Engineer: How does a nanobody grip a surface where small helical residues lie among glutamates and aromatic loop residues? That is the problem posed by this site on a DUF3168 domain-containing protein from Alphaproteobacteria.

The target sequence is: MEEELLALLSGAVAWRVSWGALGEDDSLPRAAIYRQGGERDHTMRGPAGMTSRVQIDCYGKTFAEAIGASRALRQALEGYRGGVILGAFLKSVRDDLPEDVGPLRRVSMIFSVVHRD

The starting nanobody, numbered sequentially along its chain, is: QVQLVESGGGLVQAGGSLRLSCAASGRTSRISVMGWFRRAPGKEREFVATILTFNDHIFYTDSVKGRFTISRDHAKNTVSLQMNSLRPEDTAVYYCAALEPVRRGGGYGVENYWGQGTRVTVSA

Modelled complex:
Amino acid sequence: MEEELLALLSGAVAWRVSWGALGEDDSLPRAAIYRQGGERDHTMRGPAGMTSRVQIDCYGKTFAEAIGASRALRQALEGYRGGVILGAFLKSVRDDLPEDVGPLRRVSMIFSVVHRD
Amino acid sequence: QVQLVESGGGLVQAGGSLRLSCAASGRTSRISVMGWFRRAPGKEREFVATILTFNDHIFYTDSVKGRFTISRDHAKNTVSLQMNSLRPEDTAVYYCAALEPVRRGGGYGVENYWGQGTRVTVSA
Repeated sequence: MEEELLALLSGAVAWRVSWGALGEDDSLPRAAIYRQGGERDHTMRGPAGMTSRVQIDCYGKTFAEAIGASRALRQALEGYRGGVILGAFLKSVRDDLPEDVGPLRRVSMIFSVVHRD
Repeated sequence: QVQLVESGGGLVQAGGSLRLSCAASGRTSRISVMGWFRRAPGKEREFVATILTFNDHIFYTDSVKGRFTISRDHAKNTVSLQMNSLRPEDTAVYYCAALEPVRRGGGYGVENYWGQGTRVTVSA
């Protein structure tokens, strides 16, 4: 799931997306992907797949830039059906200020991603 | 380890067509995304069209939908962009791109490969 998610999001935008922290690069906009947890989808005949909670943090110089980044990634993910990813559902959106990282703005999205193993 | 060579740019009148081609060489088996980005004078680089190599899923930027078609030739390791109904605002340097997931600590990053670019000029 992780490689596929990174590929689809990175392929849909002209700016940096990474799994986890972006390290020393401070280019904007940018996004980081985190898995917060997951549950196996159990059926009477065994698990059919998983649902993972995935956080996507989008950063910008302004909220307009961060919101624009978040909308581009949401559109790509919600329109995607392929590979092991069966569907993705936005669960929450939060506007945020990253601690002690200058005047950056952050929009954090939480998705439920339904996928095969 | 991956080299990308673009071709097919040039000068064309509005309403015309061009076909861009990009040949990939080197260690191409781990490329997960191929496609086209462009940079117009005085503007930032934008994505144009991309294709996921593992399932052929395609993304287009809204301004080119219905006019541009991306395609991939698996045997030749090439990606092509057929650009129809060209407009002056399509004028840009077009870059072929390839993206490879790489391990970074406990997760994944992306290694980006870029071609040198091919200029497309659309005159009114």

Analyst: All the structures and binding effects we discuss are computed predictions, and none is a measurement.

Engineer: Take F54Y+F59Y, in the binder's CDR2. F54 rests against target E4 and A7, and F59 against target L8, A12 and A76.

Analyst: Predicted binding is greatly reduced, and the model cannot place the mutant reliably. Each ring gains a hydroxyl, which may be costly to bury, particularly among the nonpolar neighbours of F59. Either change could be responsible.

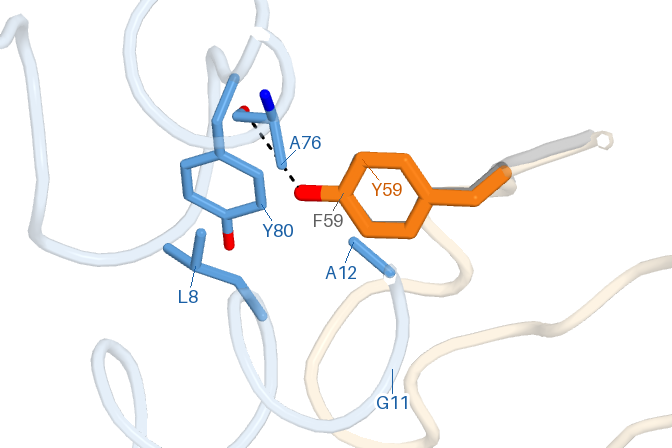
F59Y, with the old side chain gray, the new one orange, and target L8, G11, A12, A76 and Y80 blue. Throughout, dashed lines are the polar contacts of just the one model drawn; some don't hold up in repeat predictions, and the text doesn't count them.

Engineer: What about F59W+Y108N? F59 covers that same nonpolar patch, while Y108 in CDR3 touches target E2 and E3 and forms a backbone-to-backbone hydrogen bond with target W19.

Analyst: By the model, this mutant is less likely to bind than the start. No dependable pose emerges. Tryptophan may crowd the patch, or asparagine may cover too little surface, but the pair does not separate those effects.

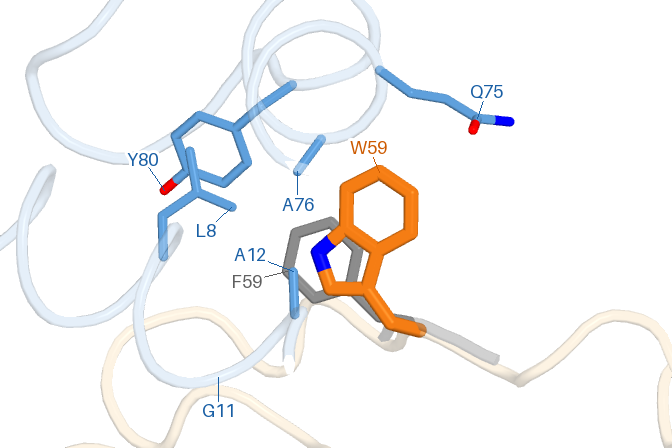
F59W beside target L8, A12, A76 and Y80.

Engineer: And Y108F alone, removing the hydroxyl from the ring beside target E2 and E3?

Analyst: Predicted binding is essentially unchanged, so the start remains the running best. F108 lies against target E2 and W19 and keeps the backbone hydrogen bond, suggesting that the hydroxyl contributes little.

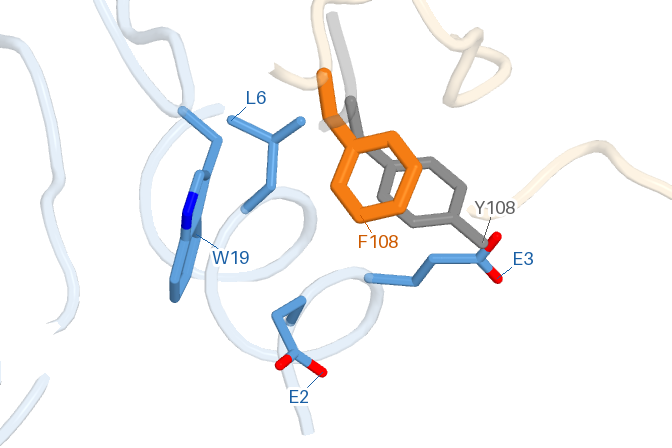
Y108F with target E2, E3, L6 and W19.

Engineer: In CDR1, V33 sits over target A7 and G11. What does V33M do?

Analyst: It sharply reduces predicted binding and leaves the binder's placement uncertain. Alanine and glycine let a partner come very close to a helix, so a space that suits compact valine probably cannot hold the longer methionine.

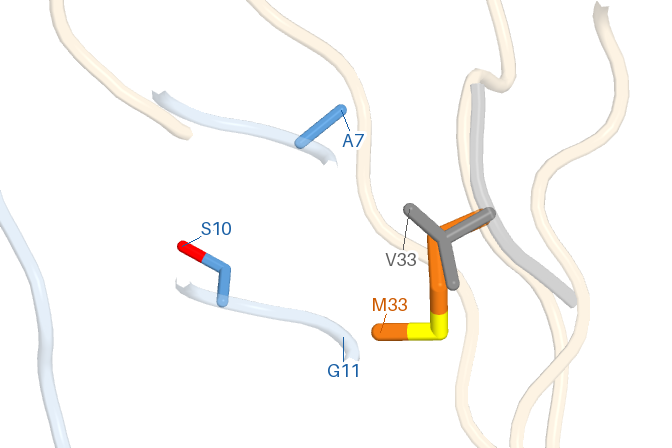
V33M near target A7, S10 and G11.

Engineer: How does P101K fare? That CDR3 proline touches target E3.

Analyst: Predicted binding is reduced. There is no trustworthy structure to show whether lysine reaches the glutamate. Proline restricts the backbone, and losing that restraint may cost more than an opposite charge offers.

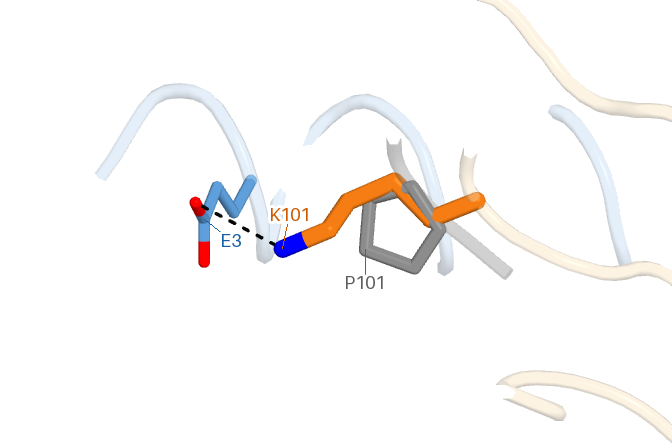
P101K alongside target E3.

Engineer: Consider F54R, replacing the binder's ring against target E4 and A7.

Analyst: The mutant is far less likely to bind, by the model, which settles on no convincing arrangement. Arginine could in principle pair with E4, but it probably makes a poor substitute for a nonpolar ring lying on the helix.

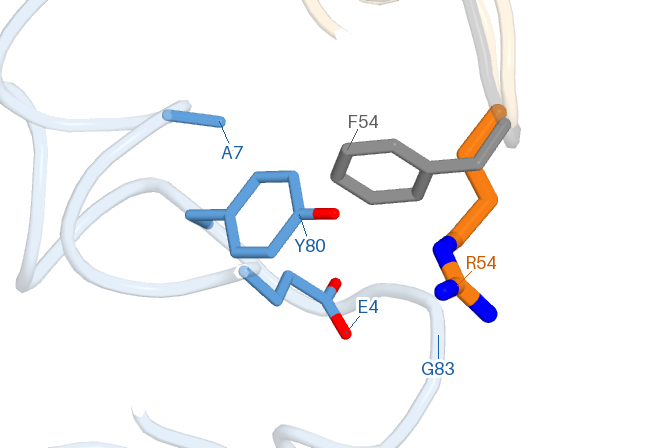
F54R with target E4, A7, Y80 and G83.

Engineer: And F54K, at the same contact with target E4 and A7?

Analyst: Predicted binding is reduced against the running best, though less severely than with arginine. The pose is again unresolved. Together, these mutants suggest that the ring's packing matters more here than a charge complementary to E4.

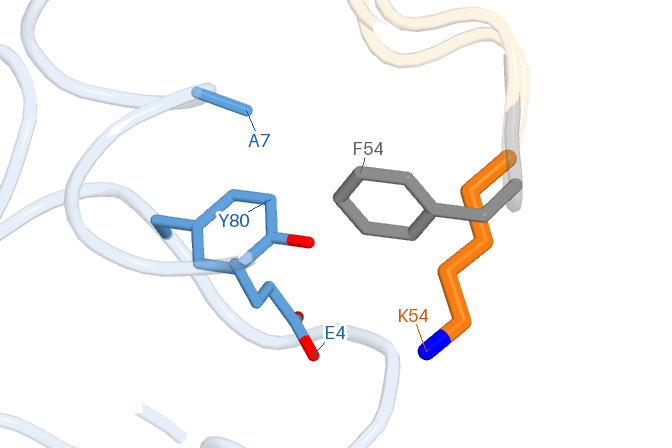
F54K beside target E4, A7 and Y80.

Engineer: What happens with S32G+N55G? Binder S32 only grazes target A7, and binder N55 hydrogen-bonds to target Y80.

Analyst: The pair reduces predicted binding, with no reliable complex to inspect. Glycine cannot supply asparagine's side-chain hydrogen bonding, and both changes may loosen their loops. Their separate costs are unknown.

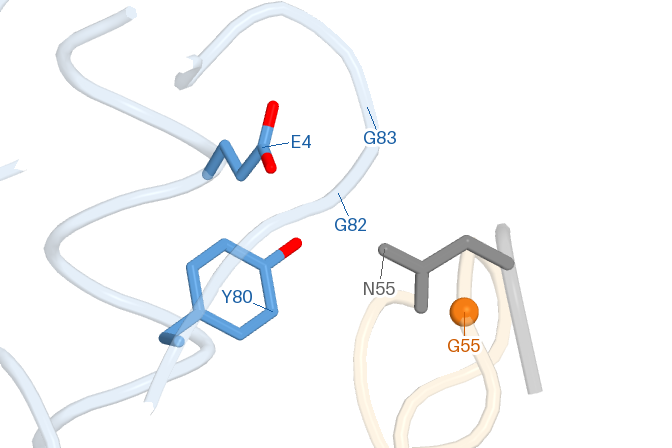
N55G near target E4, Y80, G82 and G83.

Engineer: V110 in CDR3 contacts target L6. What about V110I?

Analyst: Predicted binding is improved, and this mutant becomes the running best. I110 keeps the L6 contact and also reaches target S10. The extra carbon probably fills spare room along the helix while preserving a branched, nonpolar shape.

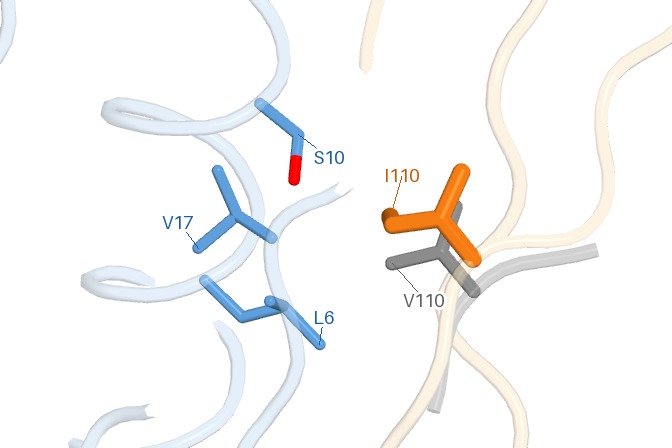
V110I with target L6, S10 and V17.

Engineer: On that background, take Y108R+G109Y. Binder Y108 meets target E2, E3 and the W19 backbone, while binder G109 just brushes target L6.

Analyst: By the model, the mutant is more likely to bind, so both changes join V110I. R108 lies against target E2 and W19 with the backbone bond intact, and Y109 reaches target L22. Arginine may suit the acidic surroundings, and tyrosine adds surface that glycine lacks, but neither can be credited alone.

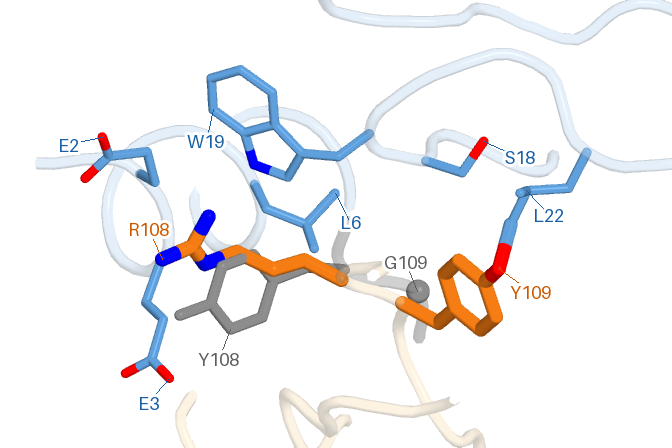
Y108R+G109Y among target E2, E3, L6, S18, W19 and L22.

Engineer: What does V33H do where the binder's valine covers target A7 and G11?

Analyst: Predicted binding is heavily reduced, and no credible pose remains. Histidine and methionine differ chemically, yet both are larger than valine, which points to limited room as their shared problem.

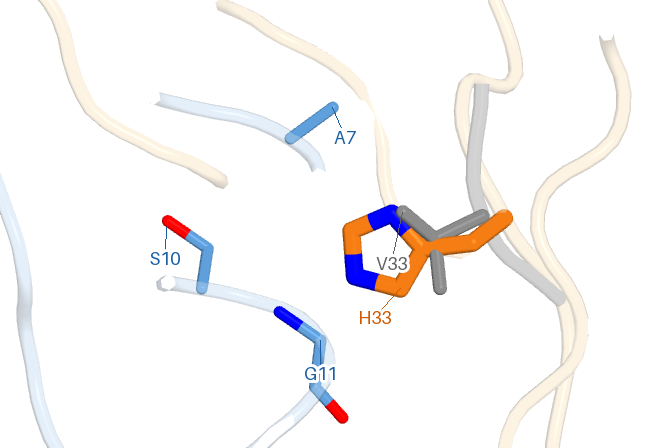
V33H beside target A7, S10 and G11.

Engineer: N112 in CDR3 has no consistent contact with the target. How does N112Y compare?

Analyst: It improves predicted binding and is carried into the running best. Y112 makes only glancing contact with target S10 and W15. It might cover the interface edge or support its own loop, but such light contacts do not really explain the gain.

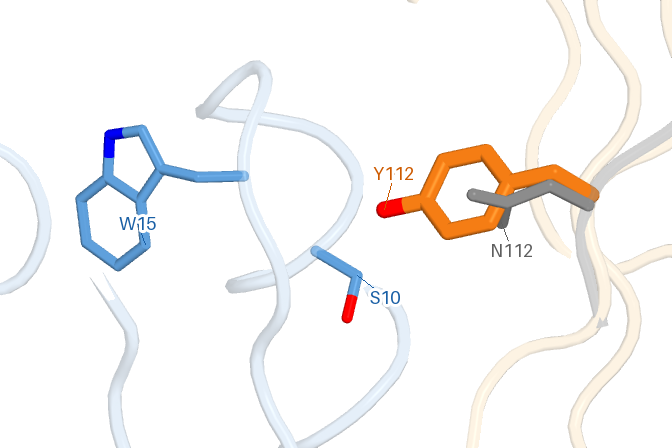
N112Y with target S10 and W15.

Engineer: Now R108Y+Y109V. In the running best, R108 touches target E2 and W19, and Y109 now leans on target S18.

Analyst: Predicted binding is about the same, and the pair is not kept. Y108 contacts target E3 and W19, retaining the backbone bond, while V109 skims target L6 and S18. Elsewhere, binder F54 picks up target A7 and binder P101 loses target E3. The segment appears to accept different side chains around a steady backbone contact.

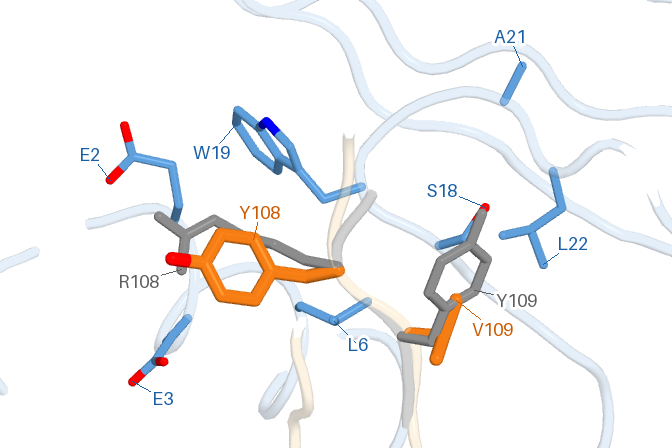
R108Y+Y109V near target E2, E3, L6, S18 and W19.

Engineer: What about N55R, replacing the binder's hydrogen-bond partner for target Y80?

Analyst: This mutant is less likely to bind, by the model. R55 rests against target G82, and the bond to Y80 disappears. Along with the earlier glycine pair, that suggests a short polar side chain is better placed to meet the tyrosine.

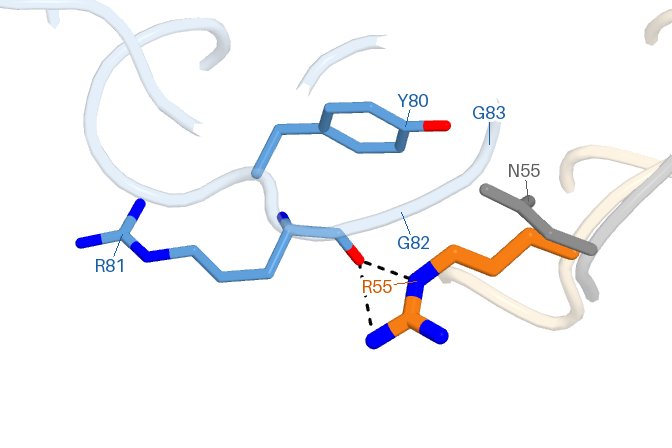
N55R beside target Y80, R81, G82 and G83.

Engineer: Take I58L+R108Y. Binder I58 makes no lasting target contact, and R108 lies against target E2 and W19.

Analyst: Predicted binding is effectively unchanged, so the running best stands. L58 likewise finds no steady partner. Y108 touches target L6 and preserves the W19 backbone bond, while binder Y109 loses target S18. A positive charge at position 108 therefore seems dispensable.

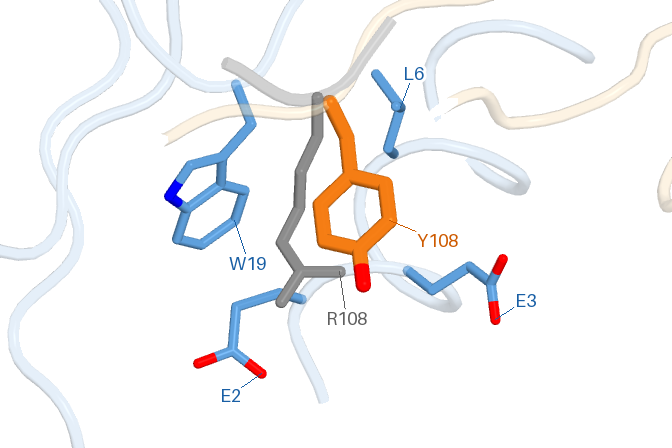
R108Y with target E2, E3, L6 and W19.

Engineer: L52 in CDR2 nestles against target L8 and Y80. What follows from L52F?

Analyst: A large reduction in predicted binding. F52 still contacts both residues and adds target A7, so the contacts alone do not account for it. A broad, rigid ring may fit this space less comfortably than leucine.

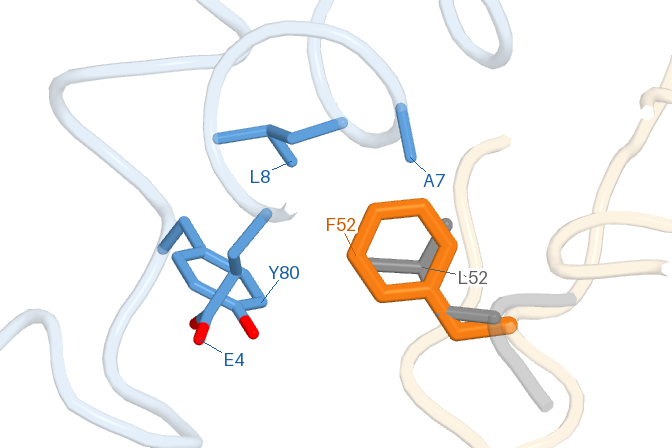
L52F among target E4, A7, L8 and Y80.

Engineer: And S32D, where the binder's serine lightly touches target A7?

Analyst: Predicted binding is reduced. D32 sits against A7, and binder F54 gains that contact too, but the new carboxylate lies close to target E3. Repulsion between the negative charges probably outweighs the added packing.

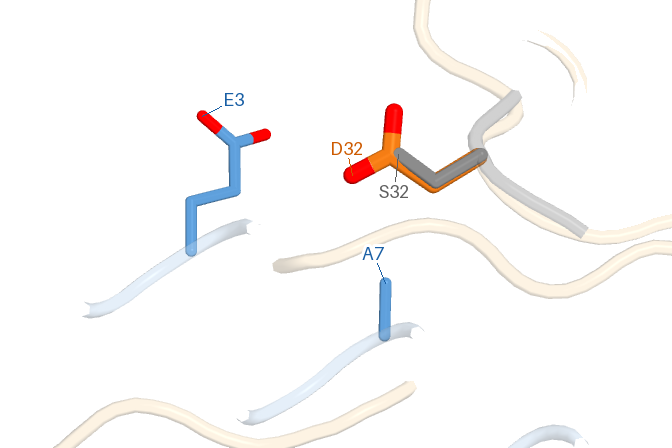
S32D near target E3 and A7.

Engineer: How about L52Y+Y109F? Binder L52 contacts target L8 and Y80, and binder Y109 contacts target S18.

Analyst: The model makes this mutant less likely to bind. Y52 touches target A7 and L8 and hydrogen-bonds to the L8 backbone, but loses Y80. F109 spreads across target S18, A21, L22 and G23. Given L52F, the ring at position 52 is the likelier cause, although neither change is isolated.

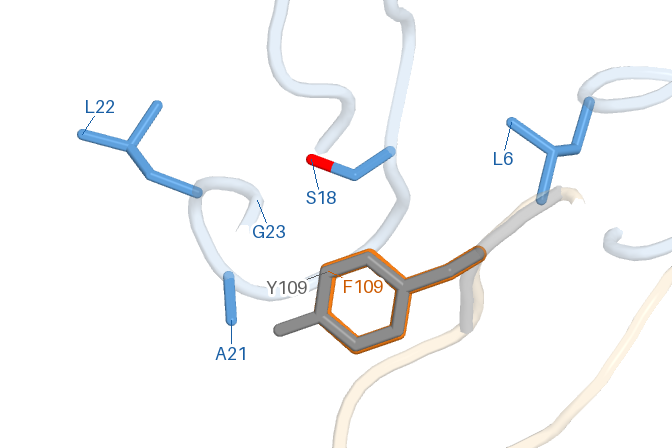
Y109F with target L6, S18, A21, L22 and G23.

Engineer: Which design comes out best overall?

Analyst: The one carrying Y108R+G109Y+V110I+N112Y. Its predicted binding is greatly improved over the start, with moderate confidence in the modelled interface.

Its sequence is: QVQLVESGGGLVQAGGSLRLSCAASGRTSRISVMGWFRRAPGKEREFVATILTFNDHIFYTDSVKGRFTISRDHAKNTVSLQMNSLRPEDTAVYYCAALEPVRRGGGRYIEYYWGQGTRVTVSA

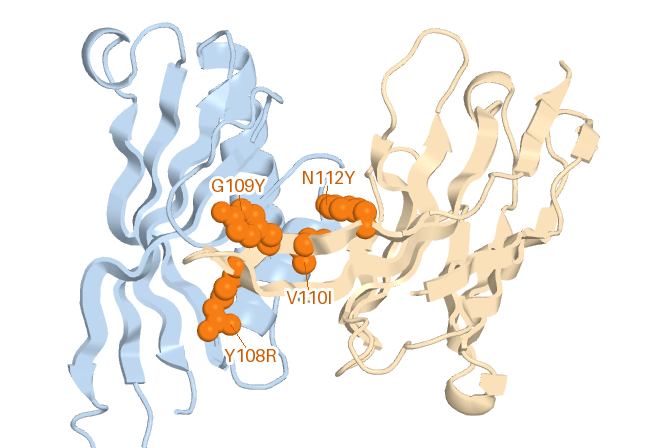
The whole final complex, with the target pale blue, the binder pale orange and side chains that differ from the start as orange spheres.

Engineer: So what does this target want from a binder?

Analyst: The predictions favor closely fitted nonpolar side chains: compact V33 over target A7 and G11, L52 against target L8 and Y80, and phenylalanines at 54, beside target E4, and 59, on target L8, A12 and A76. They also favor short, polar N55 bonding to target Y80.

In CDR3, they favor proline at 101, isoleucine at 110 against target L6 and S10, and tyrosine at 112. Position 108 keeps its backbone bond to target W19 as arginine, tyrosine or phenylalanine, and 109 appears to accept tyrosine or valine. Binder F37, F47, T50, H57 and L99 also line the modelled interface, and binder R30 forms a salt bridge with target E3, though no mutant tests their importance.

The predictions argue against larger residues at 33, aromatic rings at 52, and a negative charge at 32. They also disfavor positive residues at 54, 55 and 101, so a glutamate nearby on the target is not reason enough to give up a side chain that fits.